Design review of a minibinder against a BMC domain protein

The target, a BMC domain-containing protein from Actinomycetota: MEKSIGVVEFRSIAVGINAVDRIVKASDVRIVDAKTICPGKYYIIFAGLVSAVKNSINVAEEESGPFIIDSVVIPNVYPQLFAGLNGTSEIRQPQSIGIIETLSAPSIIWAADAAVKATDIDIVEVRIARALGGKNICVINGVLSDVKESVRAGIVYPEEKGFLVDHQVIAAPHSDLYRAVM

The starting binder, 93 residues long: SLLSEEERREGERLLASDLPAFFDLFYELVAELPRRVEDRELRRRIREAFQIASEADVAYEEGGPTDPEVRAEVAAEARRAFRELLRISDEAS

Backbone model:
Amino acid sequence: MEKSIGVVEFRSIAVGINAVDRIVKASDVRIVDAKTICPGKYYIIFAGLVSAVKNSINVAEEESGPFIIDSVVIPNVYPQLFAGLNGTSEIRQPQSIGIIETLSAPSIIWAADAAVKATDIDIVEVRIARALGGKNICVINGVLSDVKESVRAGIVYPEEKGFLVDHQVIAAPHSDLYRAVM
Amino acid sequence: SLLSEEERREGERLLASDLPAFFDLFYELVAELPRRVEDRELRRRIREAFQIASEADVAYEEGGPTDPEVRAEVAAEARRAFRELLRISDEAS
Repeated sequence: MEKSIGVVEFRSIAVGINAVDRIVKASDVRIVDAKTICPGKYYIIFAGLVSAVKNSINVAEEESGPFIIDSVVIPNVYPQLFAGLNGTSEIRQPQSIGIIETLSAPSIIWAADAAVKATDIDIVEVRIARALGGKNICVINGVLSDVKESVRAGIVYPEEKGFLVDHQVIAAPHSDLYRAVM
Repeated sequence: SLLSEEERREGERLLASDLPAFFDLFYELVAELPRRVEDRELRRRIREAFQIASEADVAYEEGGPTDPEVRAEVAAEARRAFRELLRISDEAS
């Protein structure tokens, strides 16, 4: 099973679509997701061995760099991440909530992976820029101390790259919050 | 137990003969085990073992095929991670 992913986001849809073809031709990788997102952007998630993923990212950067908003390689993605991306996560009893908001699809996916690797939390949702004015969110659930640590871990890359919008920790959310916000 | 005898034997075999295949097996095991373990301390130990194996896996791809010393270090870390996963499996049973 391919354990590593590359994520790249483009400010041009046409460039993004062409990059799908270039990515799969450059290395032995498979496309996990590739689609348009608001406003007028395109992102690609692809999977493979870390060396293959790195090579395909390099090709995309060399050929389409001026159109790339963000790109990242995430080695050995934690298995729970894929359930969060697909909206099929099982949510344990509501506890404390962490929220991370970013400006790029690569940074929110990185944040979710870092968060779930750091402590024992549930990924409630990873939402990529579908009517959010180009913003992305990751919501996590767990014991307060775990949530705080996972949020801290998750914002490292987004903050370093300048894509972090905000983050919040809600220690004792009202019982209705999960359904109103999720 | 959480790990079958077949999985245990295959893990030992791959550690000795095929590190890339071992890492693939280890990833599959980590994907399954947290769903079957409710104890938070055991889950933390699974995450720690995953991180050890993950770092070794990347190190192997970057140097292990061509450097026997890197390969030996990777094998040692892989064995440490697998042994921990075996202990977790026994404790959860």

The site combined a target loop running from Pro75 to Gln80 with flanking polar groups. In the starting model, the binder's second helix lay against target Met1, Lys3 and Pro79. Its third helix ran from target Asp146 and Asp120, across Tyr78 and Asn76, to Ser51 and Lys54. All structures, and all judgments of whether binding rose, fell or held, were computed rather than measured. Each trial was compared with the parent, the best design up to that point.

In trial 1, predicted binding after S1G/I46L/V58S was reduced. Binder Ser1, in a loop, had made no lasting contact, while Ile46 and Val58 on the third helix had only grazed the target, at Tyr78 and at Pro75 and Asn76 respectively. The variant could not be placed reliably, and such light contacts did not explain why.

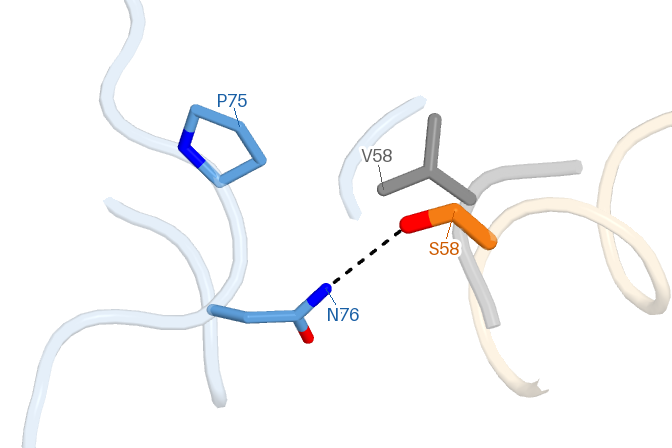
V58S beside target Pro75 and Asn76, with the old side chain gray, the new one orange and target residues blue. In every panel, a dashed line is a polar contact in that particular model; the text goes by what most predictions agree on, which may be fewer bonds.

Once Y27F/P34L was introduced in trial 2, the modelled interaction strengthened, and this variant became the parent. On the binder's second helix, Tyr27 had touched target Met1, Lys3 and Pro79 and hydrogen-bonded to the Val77 backbone. Phe27, lacking the hydroxyl, rested against Asn76 instead. Leu34 covered target Tyr78 and Pro79, where proline had only brushed Tyr78. Binder Phe50 also reached target Lys117, while binder Arg47 lost its salt bridge to Asp120. Better nonpolar packing or the removal of a helical proline may have helped, but neither swap was tested alone.

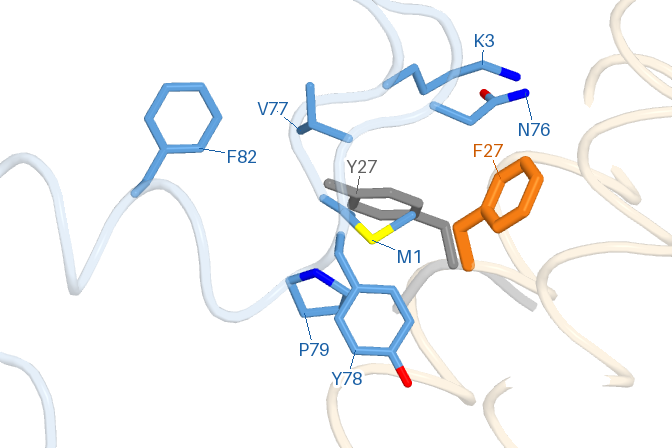
Y27F with target Met1, Lys3, Asn76, Val77 and Pro79.

Trial 3, F27V/E28Y/R47T, had a far lower predicted affinity than the parent. Binder Phe27 had leaned on target Asn76, Glu28 had skimmed Met1, and Arg47 on the third helix had stretched along Tyr78, Lys117, Thr119 and Asp120. No dependable binding mode emerged. Valine and threonine are short and branched, so lost reach was a plausible cause.

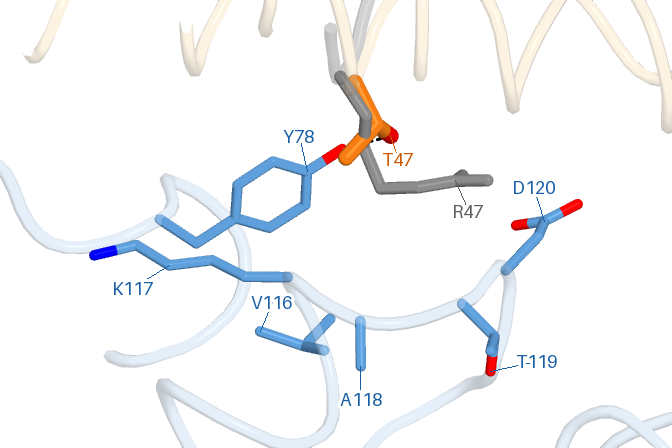
R47T among target Tyr78, Lys117, Thr119 and Asp120.

Computed binding after D24M/R40F/E61L, in trial 4, was greatly reduced. Binder Asp24 and Arg40 had formed salt bridges with target Lys3 and Asp146, and binder Glu61 had touched Val50 and hydrogen-bonded to Ser51. None of the hydrophobic replacements could supply those polar bonds. The model found no convincing placement, and the swaps' separate effects remained unknown.

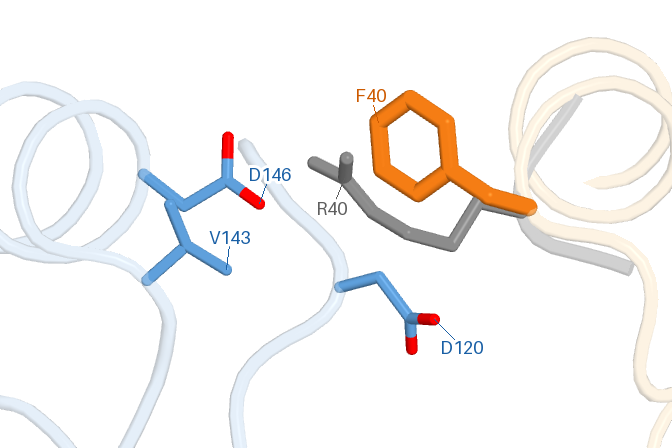
R40F near target Asp120, Val143 and Asp146.

With S54D/D57E/E62A in trial 5, the predicted interaction weakened sharply. Along the third helix, Asp54 kept a hydrogen bond to target Asn76 but lost the backbone-mediated one seen with Ser54. Glu57 bonded to target Lys3 and Asn76 as Asp57 had, while Ala62 gave up the salt bridge to target Lys54. That lost charge pair, or crowding of larger acids around Asn76, could have been responsible.

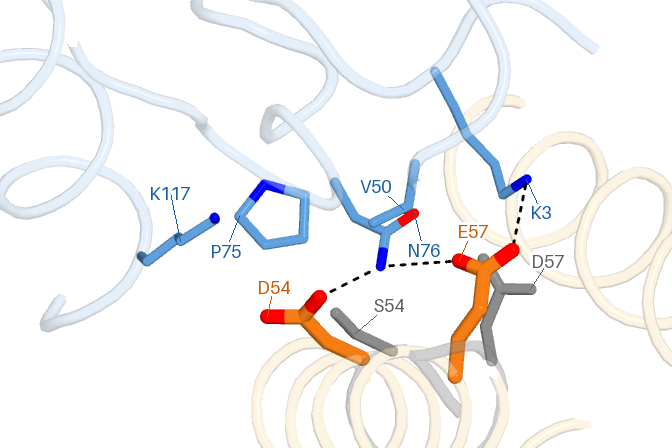
S54D and D57E around target Lys3, Pro75 and Asn76.

Trial 6, L34D, increased the predicted affinity and was carried forward. Binder Asp34 gave up leucine's contact with target Pro79, but stayed against Tyr78 and added a hydrogen bond to it. Elsewhere, binder Arg40 reached target Val143, and binder Arg47 gained hydrogen bonds to the backbone of Val116 and Thr119. A small acidic group apparently suited the edge of the tyrosine and may have helped the neighbouring helix settle.

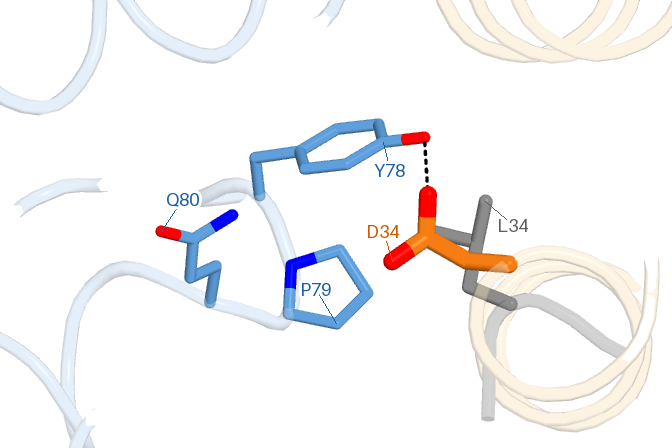
L34D beside target Tyr78, Pro79 and Gln80.

Modelled binding after D34N, in trial 7, was reduced. Binder Asn34 still touched and hydrogen-bonded to target Tyr78, but the contacts that Arg40 and Arg47 had just gained disappeared. Since the amide is nearly the same size as the acid, the result suggested that the negative charge mattered beyond the local hydrogen bond.

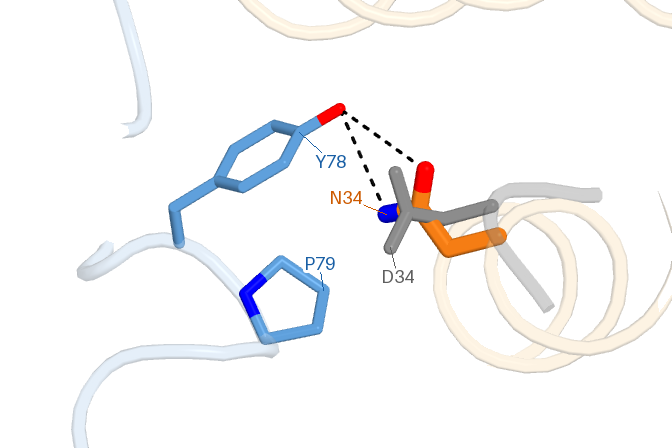
D34N beside target Tyr78 and Pro79.

When D24A was introduced in trial 8, the predicted interaction stayed about the same, and the parent was retained. Binder Asp24, on the second helix, had formed a salt bridge with target Lys3 and a hydrogen bond to the Met1 backbone, whereas alanine merely brushed Met1. These bonds at the target's N-terminus seemed to be worth little, perhaps because water competes well for such groups.

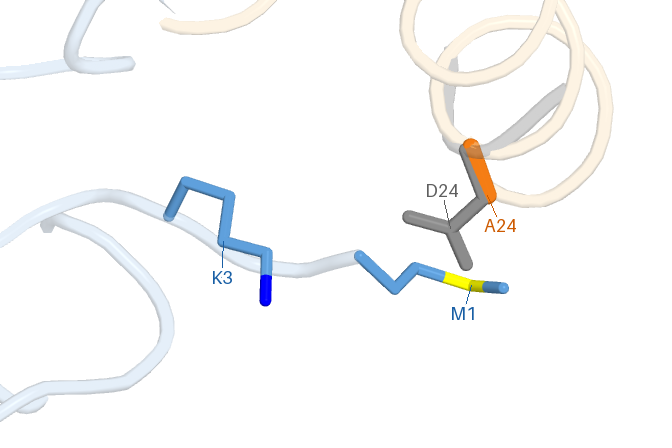
D24A near target Met1 and Lys3.

Trial 9, R47V/V58M, fell far below the parent in predicted affinity. Binder Val47 touched target Tyr78 and Lys117 but lost arginine's bonds to the Val116 and Thr119 backbone, along with the Asp120 salt bridge the parent had regained. Met58 met target Pro75 much as valine had. Binder Arg43 and Gln51 picked up contacts with target Arg92 and Lys117, while binder Glu62 lost its pairing with Lys54. The missing arginine network was the likeliest cause, though it was not isolated.

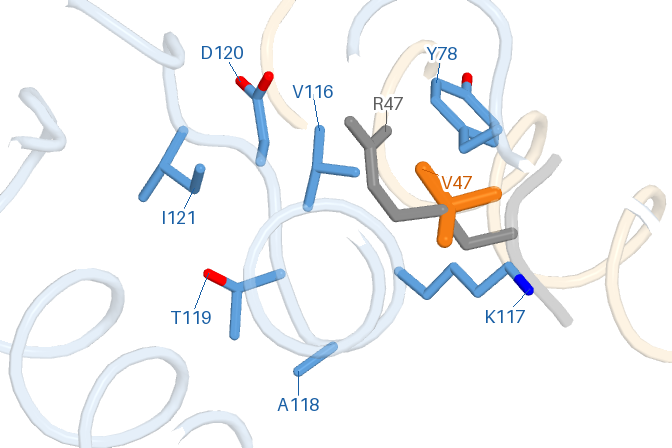
R47V among target Tyr78, Val116, Lys117, Thr119 and Asp120.

Predicted binding after S54L/E61D, in trial 10, dropped steeply. Binder Leu54 still lay against target Asn76 but made none of serine's hydrogen bonds. The shorter Asp61 kept the bond to target Ser51 and added one to its backbone. The contacts therefore pointed toward position 54, where a small polar residue may fit best, although a cost from shortening Glu61 could not be excluded.

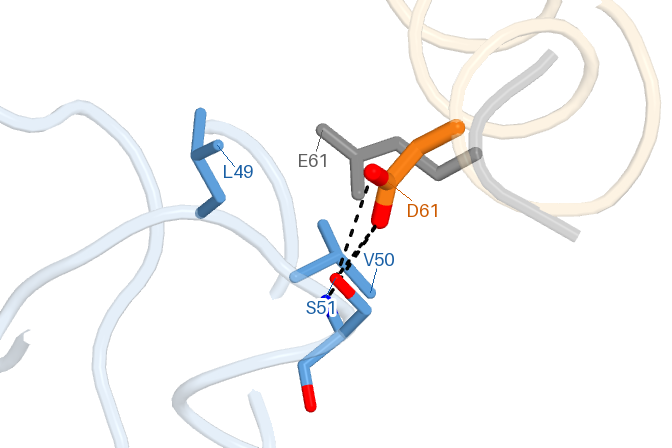
E61D beside target Leu49, Val50 and Ser51.

Once R47F was introduced in trial 11, the computed interaction weakened greatly, leaving no trustworthy model of the complex. A phenyl ring offers bulk, but it cannot donate hydrogen bonds to the target's Val116 and Thr119 backbone or pair with Asp120. This lone swap supported the inference that binder position 47 depended on arginine's reach and charged tip.

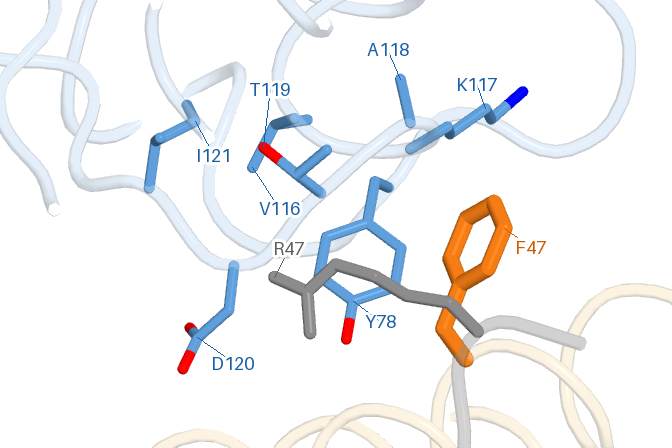
R47F among target Tyr78, Val116, Thr119 and Asp120.

Trial 12, D24A/I46V/F50H, raised the predicted affinity and became the parent. Binder Ala24 made no lasting contact, and Val46 grazed target Tyr78 as isoleucine had. On the third helix, His50 kept phenylalanine's packing against target Asn76 and Tyr78, lost Lys117, and added a hydrogen bond to the Asn76 backbone. Binder Val30 gained contact with Tyr78, while Asp34 lost its hydrogen bond to that residue, Arg40 left Val143, and Ser54 lost its backbone-mediated bond to Asn76. A ring able to both pack and hydrogen-bond was an attractive explanation, but its effect was not separated from those of the other swaps.

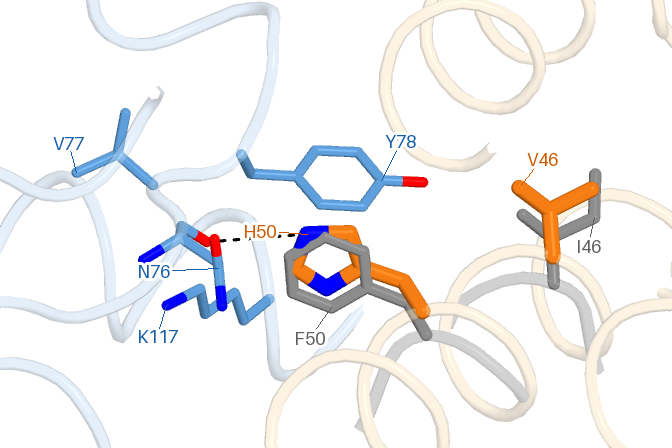
F50H and I46V near target Asn76, Val77, Tyr78 and Lys117.

Computed binding after V30I/R43Q/R47T, in trial 13, was much reduced, and the binder's position became uncertain. Binder Val30 had sat against target Tyr78 and Pro79, and Arg43 had paired with Asp120 despite the like charge of target Arg92 nearby. Replacing both Arg43 and Arg47 removed the positive partners of Asp120, which probably outweighed any relief from repulsion.

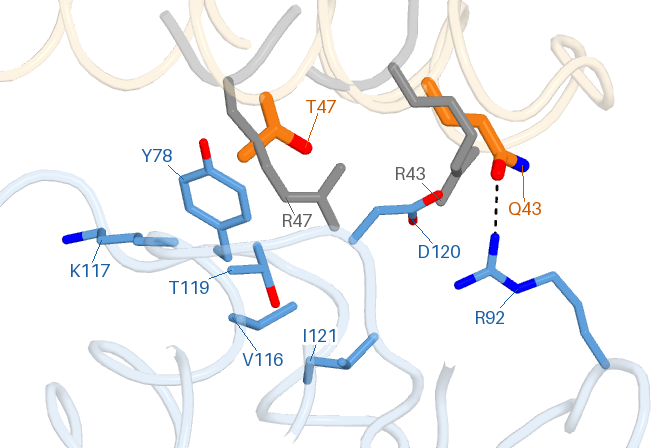
R47T and R43Q near target Tyr78, Arg92 and Asp120.

With V30L/R47N/V58F in trial 14, the predicted interaction weakened severely, with no credible bound arrangement. The swaps enlarged the binder valines facing target Tyr78, Pro79 and Pro75, which risked crowding. Asn47 could donate hydrogen bonds but lacked arginine's length and charge, so polarity alone may have been insufficient there.

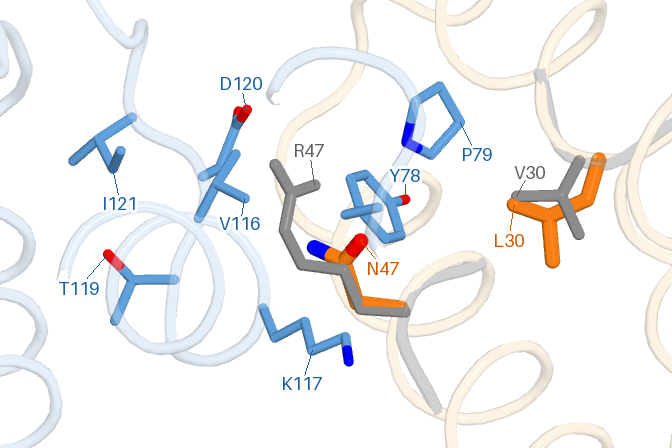
R47N and V30L laid onto the parent's pose, near target Tyr78, Pro79, Thr119 and Asp120.

Trial 15, D34L, had a much lower predicted affinity than the parent. Binder Asp34 was by then only lightly touching target Tyr78 and Gln80. Leucine packed against Tyr78, but binder Val30 lost Tyr78 and Pro79, and Ala31 lost Pro79. Aspartate thus seemed to help seat the second helix even without a direct hydrogen bond.

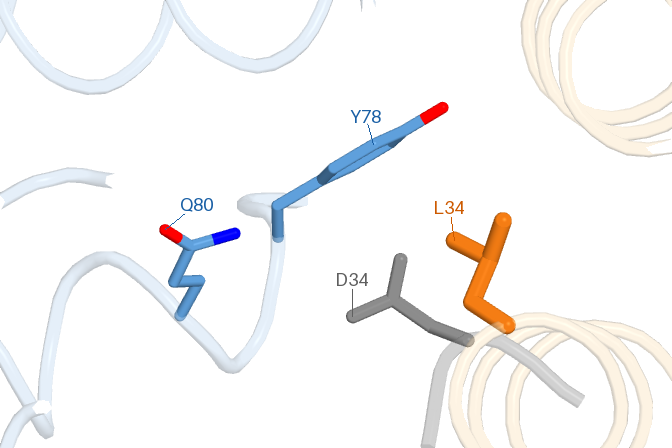
D34L beside target Tyr78 and Gln80.

The best design overall came from trial 12 and carried D24A/Y27F/P34D/I46V/F50H. Its predicted binding was far better than that of the starting binder, and its interface was modelled with confidence.

Its sequence: SLLSEEERREGERLLASDLPAFFALFFELVAELDRRVEDRELRRRVREAHQIASEADVAYEEGGPTDPEVRAEVAAEARRAFRELLRISDEAS

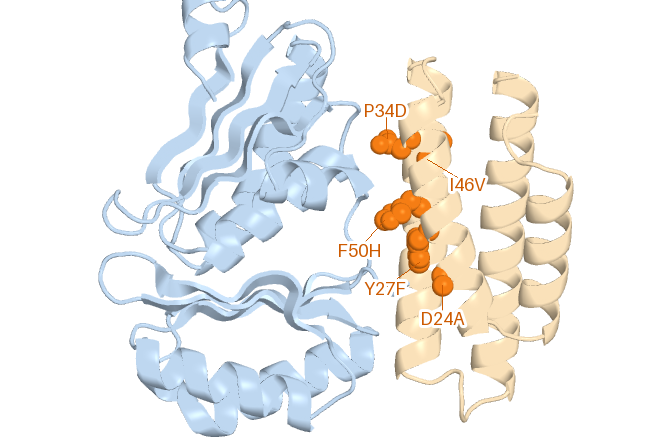
The whole final complex, with the target pale blue, the binder pale orange and side chains that differ from the start as orange spheres.

The predictions favored a binder that covered the target's Pro75 to Pro79 loop and met the surrounding charges. Single swaps gave the firmest guidance: arginine at binder position 47, reaching target Asp120 and the Val116 and Thr119 backbone, and aspartate at 34 in preference to asparagine or leucine. Every variant lacking Arg47 fared far worse, whereas the acid at 24 was dispensable.

With less certainty, since these positions changed only in combination, the models favored Phe27, His50, Ser54 and Asp57 around target Asn76, and compact valines at 30 and 58 against the loop's tyrosine and prolines. At the margins they favored keeping binder Arg40 and Arg43 opposite target Asp146 and Asp120, and binder Glu61 and Glu62 opposite Ser51 and Lys54. The changes they argued against were replacing Arg47, neutralizing Asp34, enlarging Ser54 and trading several polar contacts for hydrophobic bulk.